A helical minibinder against the MutT pyrophosphatase of Rhodothalassium salexigens

The chemical problem at this site was how to grip a largely helical surface on which small and oily side chains lay among charged ones. Alanine, leucine and methionine offer nonpolar area to bury, whereas arginine and aspartate are costly to take out of water unless they receive a partner. The surface belonged to the 8-oxo-dGTP pyrophosphatase MutT of Rhodothalassium salexigens, a NUDIX family enzyme. All structures and binding effects described here were computed rather than measured, and they may be mistaken.

The target sequence was: MSPSTASLLHSPGPFTPPLSIKSVLVSAGQVLVLRQPDGRWDLPGGRVEPNETPAAALARECWEETGLLVTAGPELILWPRVKPDGSRRQILTVIGQPRRPFALADLVLSDEHRDAHLLAPAAALTLDLRPDYARAIAAVMRRLVAADGSAAAQ

The starting 68-residue minibinder was: MSRRRRPRRRIRRLRRLAKELPPSEVLAKAIDVYLLVIDEGDEEGRKEMRKVIKELYDEVMREAREAR

Predicted structure:
């Protein structure tokens, strides 16, 4: 793990390799997932720009993509990626903290996404997600189960 | 790299358990297997686990409707 392990969220870019930040947002126990125009599944968030912190990038991207006011919460996974052409990327997925509870009707989607869905975590995991998104959602599912006092049912 | 026997064995176990245990209990176990398959980089196993999770989730939802 090349980046600082102290906290990436408040360190300004540029990042090497380029960094994107993504968020798992939960409403009433359901995960928000977005769909790109080509049908691929996505999470709210995006590329961290030069001289921007990942925390600022998440807030900006969530507002642009969904109209939600979101701050970055706990980090779930930092996923290194080597693309087929050899170029490197890294993706930080966090728990997103919406300022208030939300429903699908509260969203104002940008043209970057064709639709949005609120799904139970298990339903979201049936989707053809990137492995890092799936791992992040599974981790959130386990936290939700533990929080409602049914951890022993594991 | 092609060491799929561990995830395949676990997946077969989940499918057998789904016939014997409540699907909600099996679904919780399936999430743990899914995480292992992701960590191992087993793409074929990931695809199979999505199918297993969908089948279990659909069963959980059907049972919830029938219990009303």
């Amino acid at each position: 793990m090349s980046p600082s392990t102290a906290s990436l969220l408040h360190s300004p870019g540029p990042f090497t390799p380029p960094l994107s930040i993504k968020s798992v947002l939960v409403s009433a126990g359901q995960v928000l997932v977005l769909r790109q125009p080509d049908g691929r599944w996505d999470l709210p968030g995006g590329r961290v720009e030069p001289n921007e912190t990942p925390a600022a990038a998440l807030a900006r991207e969530c507002w642009e993509e969904t109209g939600l006011l979101v701050t970055a919460g706990p980090e779930l996974i930092l996923w290194p990626r080597v693309k087929p052409d050899g170029s490197r990327r890294q993706i930080l997925t966090v728990i997103g903290q919406p300022r208030r509870p939300f429903a699908l009707a509260d969203l104002v989607l940008s043209d970057e996404h064709r639709d949005a869905h609120l799904l139970a975590p298990a339903a979201a995991l049936t989707l053809d997600l990137r492995p890092d998104y799936a791992r992040a959602i599974a981790a959130v599912m386990r936290r939700l189960v533990a929080a409602d006092g049914s951890a022993a049912a594991q | 790299m092609s060491r799929r026997r561990r995830p395949r064995r676990r997946i077969r176990r989940l499918r057998r358990l789904a016939k014997e245990l409540p699907p909600s209990e099996v679904l919780a176990k399936a999430i743990d297997v899914y995480l292992l398959v992701i960590d191992e980089g087993d793409e074929e196993g990931r695809k199979e686990m999505r199918k297993v999770i969908k089948e279990l989730y659909d069963e959980v939802m059907r049972e919830a409707r029938e219990a009303r």

The binder met the target with its second and third helices. From the second, Ile31, Tyr34, Leu35 and Ile38 covered a target patch that included Leu125, Ala134, Ala138 and Met141, while Asp32 and Asp39 paired with the target's Arg142 and Arg135. From the third, Arg46, Arg50, Lys54 and Tyr57 ran alongside the target between Ala120 and Pro131. Each variant was made from the working design, meaning the best one so far, and compared with it.

The change p.Arg50Gln, in the third helix, decreased predicted affinity. The binder's arginine had rested against the target's Thr126 and Asp128 and formed a salt bridge with the latter. Glutamine instead touched Leu125 and hydrogen-bonded to its backbone. In this setting, the new neutral contacts apparently did not repay those given up, and arginine stayed.

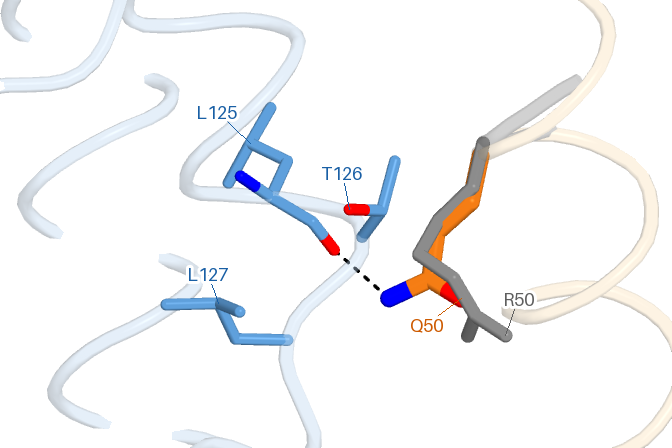
The change p.Arg50Gln beside target Leu125, Thr126 and Leu127, with the old binder overlaid on the new pose and, as in all close-ups, the old side chain gray, the new one orange and target residues blue. Here and below, any dashes link polar atoms that lie close in one sampled model; the text counts only contacts that most of the models share.

With p.Asp39Ser, in the second helix, predicted binding was weaker. Aspartate had formed a salt bridge with the target's Arg135, which the short, uncharged serine only grazed. The loss of that charge pair was the likely cost, and the change was dropped.

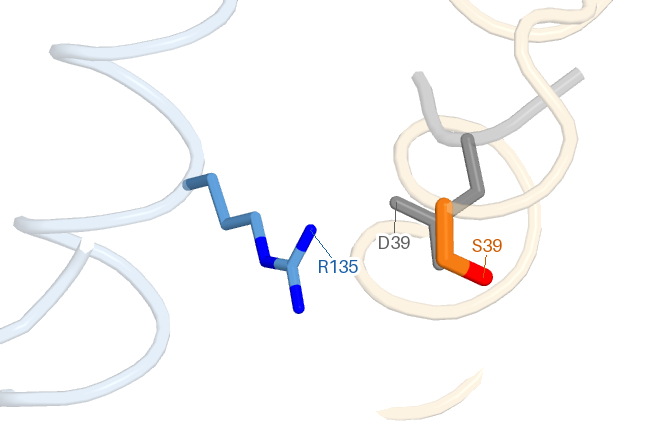
The change p.Asp39Ser near target Arg135.

The third-helix variant p.Ile53Leu underperformed in silico by a wide margin. The original isoleucine had made only faint contact with the target's Ala122 and Thr126, yet the leucine variant could not be placed reliably on the target. Such light contacts did not explain so large an effect, although moving a side chain's branch point can disturb how helices fit together. Isoleucine was retained.

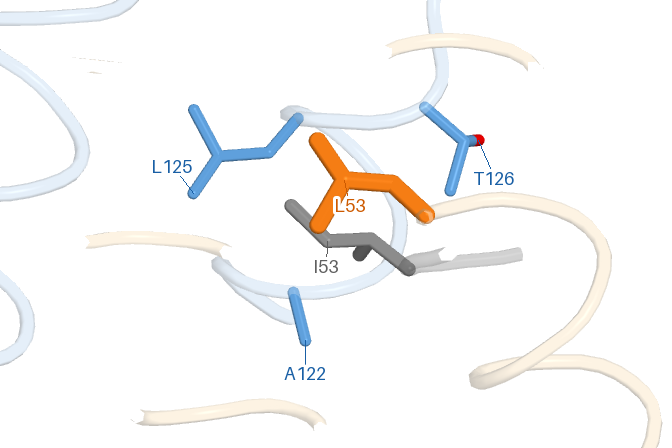
The change p.Ile53Leu with target Ala122, Leu125 and Thr126.

The changes p.Ile31Val and p.Arg46Lys, one in each contacting helix, were together computed to be strongly unfavorable. The binder's Ile31 had lain against the target's Ala138 and Met141, and Arg46 had touched Pro131 and hydrogen-bonded to the backbone of Leu129. No trustworthy bound arrangement emerged for the variant. Valine lacks one carbon of isoleucine, and lysine lacks arginine's flat guanidinium group, so either could have mattered. Neither was kept.

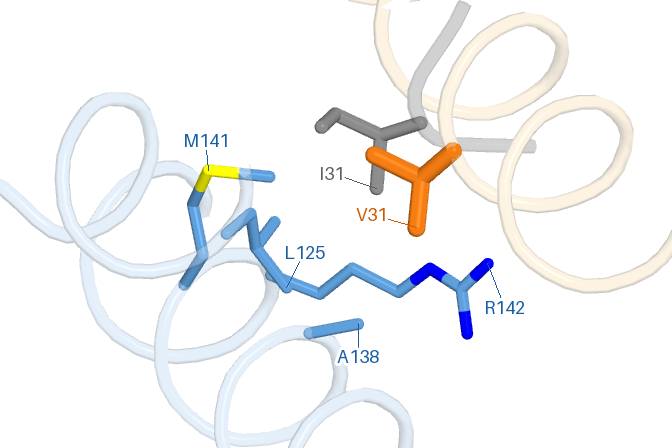
The change p.Ile31Val with target Leu125, Ala138, Met141 and Arg142.

Predicted affinity increased with p.Lys54Leu, in the third helix. Lysine had leaned on the target's Thr126 without forming a salt bridge, whereas leucine settled against Ala122. Elsewhere, the binder's Ile53 gained contact with the target's Met141, Tyr34 with Ala138, and Asp32 packed closer to Arg142. A nonpolar side chain plausibly suited the alanine's methyl group and let the helices seat more snugly. This variant became the working design.

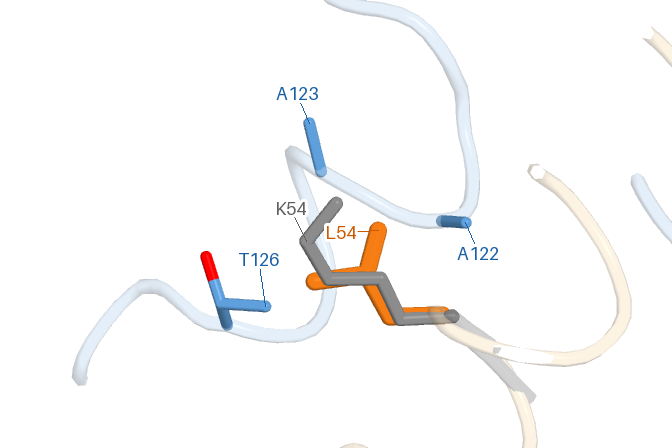
The change p.Lys54Leu near target Ala122, Ala123 and Thr126, with the old binder overlaid on the new pose.

For p.Ile38Trp, in the second helix, predicted binding was much weaker. Isoleucine had nestled among the target's Trp79, Ala134 and Arg135, and with tryptophan the modelled complex became too uncertain to interpret. The rigid double ring may not have fitted a space suited to a compact, branched side chain. The working design kept isoleucine.

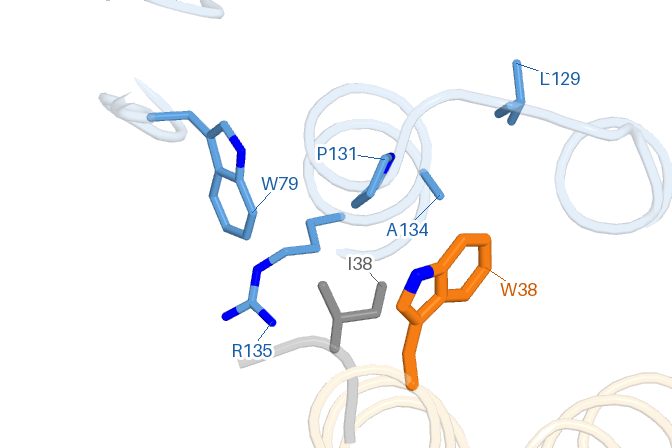
The change p.Ile38Trp among target Trp79, Leu129, Pro131, Ala134 and Arg135.

The change p.Ser24Arg, early in the second helix, was computed to be unfavorable. Serine had scarcely reached the target's Val145. The longer arginine lay against it, but the binder's Tyr34 lost its contact with the target's Ala134. A gain at the rim may thus have been paid for nearer the center, and the change was set aside.

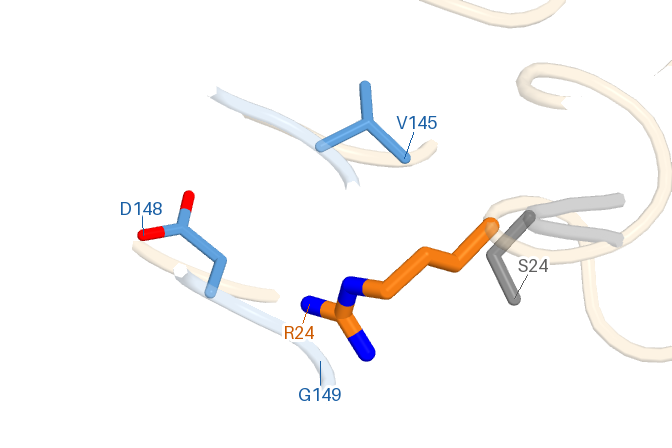
The change p.Ser24Arg near target Val145, Asp148 and Gly149.

A variant combining p.Leu35Ile in the second helix with p.Ala64Lys in the third outperformed the working design in silico. Isoleucine touched the target's Arg135 and Ala138, just as leucine had. Alanine had made no lasting contact, whereas lysine reached the target's Asp148 to form a salt bridge, and the binder's Leu27 also gained contact with the target's Met141. The new charge pair was an attractive explanation, but neither change was tested alone, so the credit could not be divided. Both were carried forward.

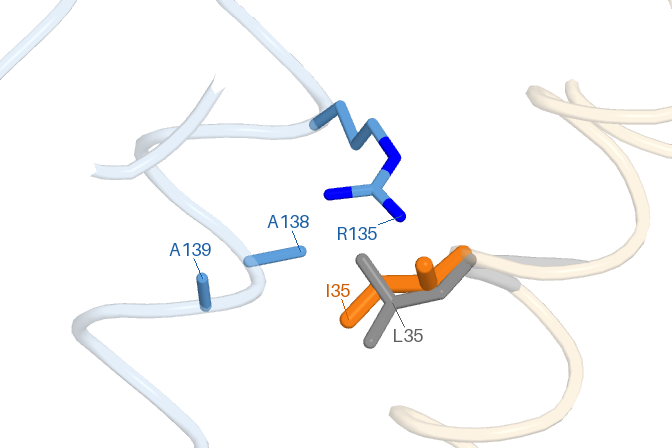
The change p.Leu35Ile with target Arg135, Ala138 and Ala139.

At the same second-helix position, p.Ile35Asp decreased predicted affinity. Aspartate stayed against the target's Arg135 and added a salt bridge to it, but gave up Ala138. The binder's Leu27 and Ala28 also lost the target's Met141 and Arg142, respectively, although Arg50 and Tyr57 picked up contacts. Nonpolar cover over the alanine seemed to be worth more than a further charge beside an arginine already paired with the binder's Asp39. Isoleucine remained.

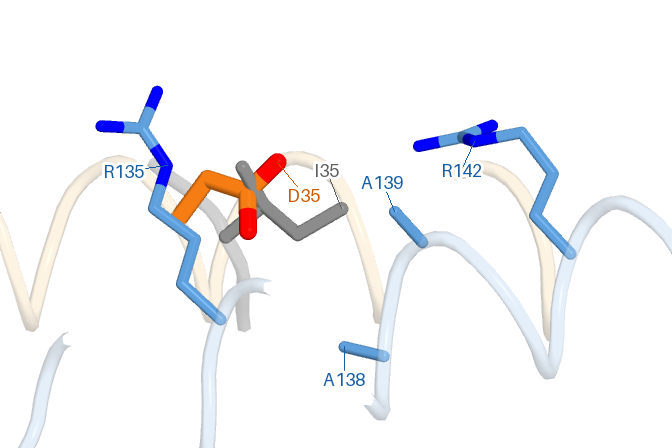
The change p.Ile35Asp with target Arg135, Ala138, Ala139 and Arg142.

The second-helix change p.Ile38Met was computed to be highly unfavorable. Methionine preserved isoleucine's contacts with the target's Pro131, Ala134 and Arg135, but not with Trp79. The binder's Tyr34 also lost Ala134, and the hydrogen bond from Arg46 to the target's Leu129 backbone disappeared, while Arg50 gained one to the backbone of Leu125. Taken with the tryptophan result, this suggested that the position needed isoleucine's shape as well as its nonpolar character. The change was discarded.

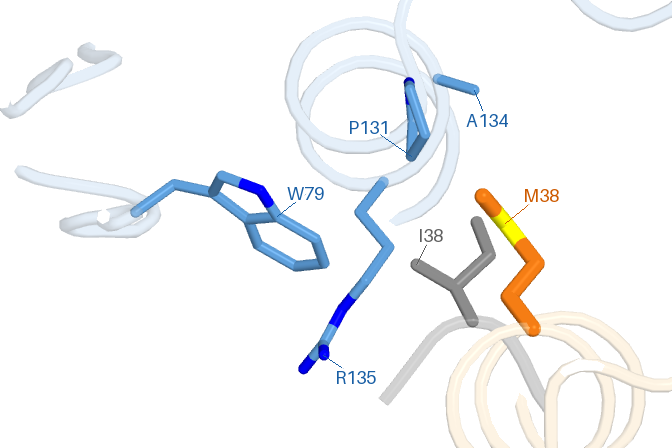
The change p.Ile38Met among target Trp79, Pro131, Ala134 and Arg135.

Predicted binding was far weaker with p.Arg46Phe, in the third helix. Arginine had touched the target's Pro131 and donated a hydrogen bond to the backbone of Leu129, in a loop. Phenylalanine, whose ring cannot donate such a bond, rested on Ala134 instead. The exposed loop backbone probably needed a well-placed polar partner, and arginine was kept.

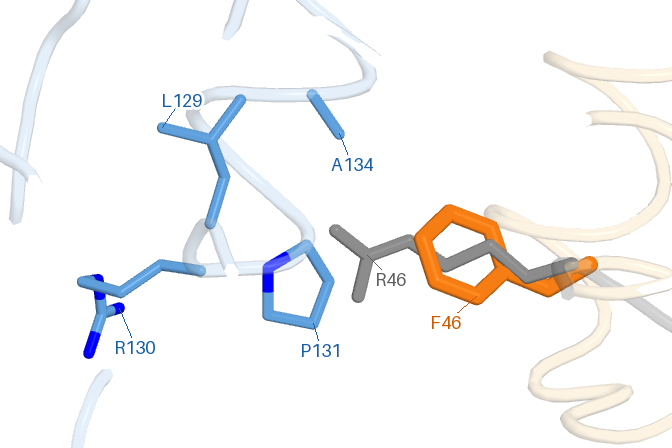
The change p.Arg46Phe beside target Leu129, Arg130, Pro131 and Ala134.

The change p.Asp32Pro, in the second helix, left predicted affinity essentially unchanged. Aspartate had lain against the target's Arg142 and formed a salt bridge with it, while proline made no persistent contact. Other contacts shifted both ways: the binder's Leu27 traded the target's Val145 for Ala122, Ala28 and Tyr34 each lost a contact, and Arg50 gained a hydrogen bond to the Thr126 backbone. The salt bridge therefore looked dispensable, or at least replaceable. Since proline, which usually strains a helix, brought no advantage, aspartate stayed.

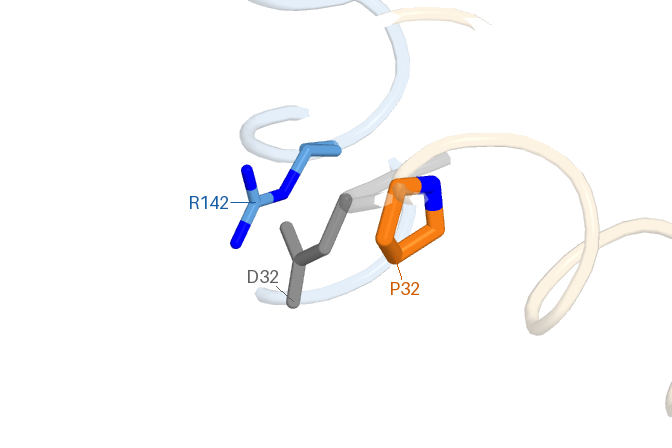
The change p.Asp32Pro near target Arg142.

The paired second-helix changes p.Leu27Met and p.Asp39Glu underperformed badly in silico. Methionine kept leucine's contact with the target's Met141 but lost Val145. Glutamate kept the salt bridge to Arg135 without lying against it as aspartate had. The binder's Ala28 and Ile38 also lost the target's Arg142 and Trp79, respectively, despite gains by Arg50 and Ile53. The longer side chains may have loosened the seating of this helix, but their effects could not be separated, and both were dropped.

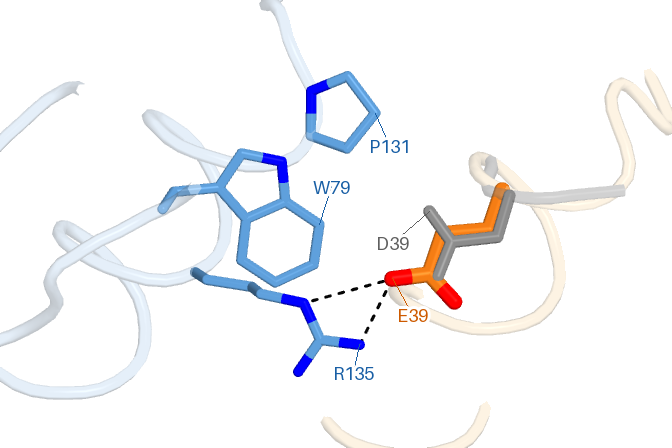
The change p.Asp39Glu near target Trp79, Pro131 and Arg135, with the old binder overlaid on the new pose.

Predicted affinity decreased sharply with p.Ile31Trp, in the second helix. Isoleucine had fitted against the target's Ala138, Met141 and Arg142, and the tryptophan variant yielded no dependable model of the complex. Crowding by the large ring between closely apposed helices was a reasonable inference, and the working design stood.

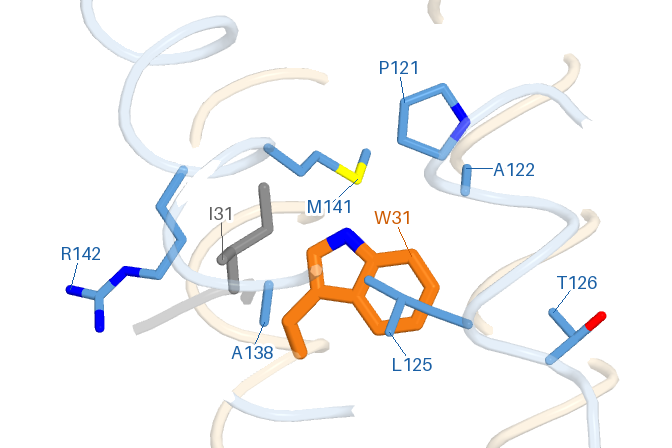
The change p.Ile31Trp with nearby target residues including Leu125, Ala138, Met141 and Arg142.

With p.Tyr57Ile, in the third helix, predicted binding was considerably weaker. Tyrosine had spanned the target's Ala120, Ala122 and Met141, whereas isoleucine reached only Ala122. The binder's Leu27, Ala28 and Tyr34 also lost nonpolar contacts, and new interactions by Tyr34 and Arg50 did not make up the difference. The breadth of the aromatic ring was probably what this stretch of surface required, so tyrosine was retained.

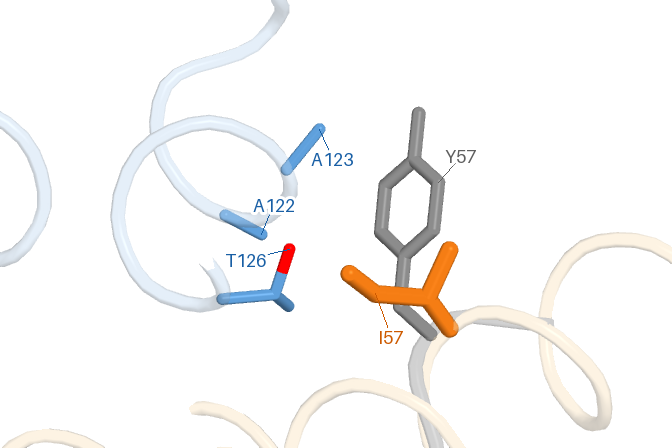
The change p.Tyr57Ile near target Ala122, Ala123 and Thr126.

The second-helix change p.Ile31Thr was computed to be very unfavorable. Threonine only brushed the target's Ala138, Met141 and Arg142, all of which isoleucine had contacted firmly, and the binder's Ala28 lost Arg142. Threonine is branched like isoleucine but smaller and polar, so it likely underfilled a nonpolar space. Along with the tryptophan variant and, less directly, the double variant containing valine, this pointed to a narrow size preference. Isoleucine stayed.

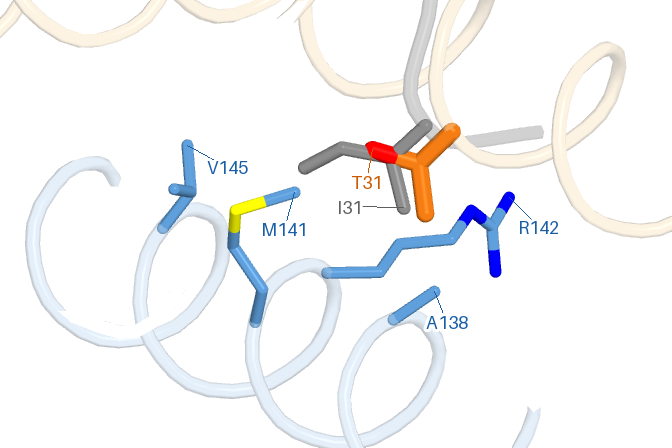
The change p.Ile31Thr with target Ala138, Met141, Arg142 and Val145.

Predicted affinity increased with p.Arg50Ser, in the third helix. In the working design, this arginine no longer had its original salt bridge to the target's Asp128 and merely skimmed Leu125, Thr126 and Leu127. Serine sat against Leu125 and Thr126, and the binder's Ile53 gained contact with the target's Ala122. A small residue may have allowed a closer approach. Glutamine had fared differently, but it was larger and had replaced an arginine that still held its salt bridge. Serine was adopted.

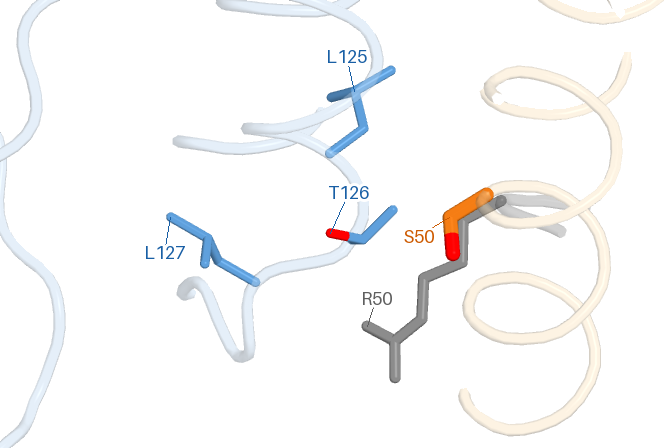
The change p.Arg50Ser beside target Leu125, Thr126 and Leu127.

The best design overall carried p.Leu35Ile, p.Arg50Ser, p.Lys54Leu and p.Ala64Lys. It far outperformed the starting design in silico, and its interface was modelled with confidence.

Its sequence was: MSRRRRPRRRIRRLRRLAKELPPSEVLAKAIDVYILVIDEGDEEGRKEMSKVILELYDEVMREKREAR

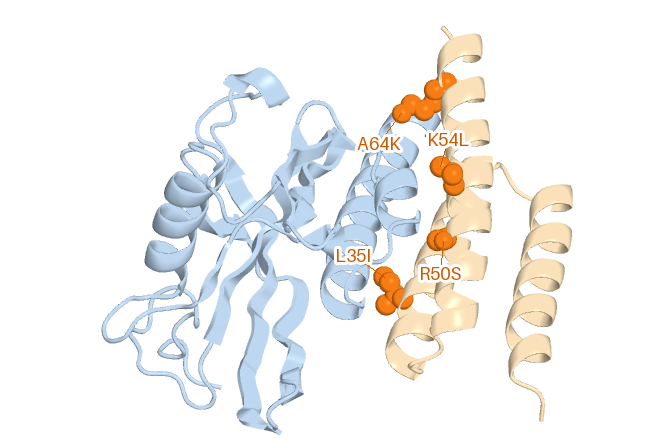
The whole final complex, with the target pale blue, the binder pale orange and the side chains that differ from the start shown as orange spheres.

For this target, the predictions favored a closely fitted nonpolar center. That meant isoleucine at binder position 31 against the target's Ala138 and Met141, isoleucine at 38 against Trp79 and Ala134, and a branched nonpolar residue at 35 over Ala138. On the binder's third helix they favored Ile53 and Leu54 around the target's Ala122, the broad ring of Tyr57 reaching Met141, and, with those in place, a small serine at 50.

Among polar contacts, the predictions favored the binder's Arg46 at the target's Leu129 backbone and Asp39 opposite Arg135. A lysine at 64 facing the target's Asp148 was supported only as part of a pair of changes, and the salt bridge from binder position 32 appeared optional. The predictions disfavored tryptophan at 31 or 38, polar residues at 31 or 35, phenylalanine at 46 and arginine at 24, and they warned against assuming that a similar side chain, such as methionine at 38 or leucine at 53, would fit equally well.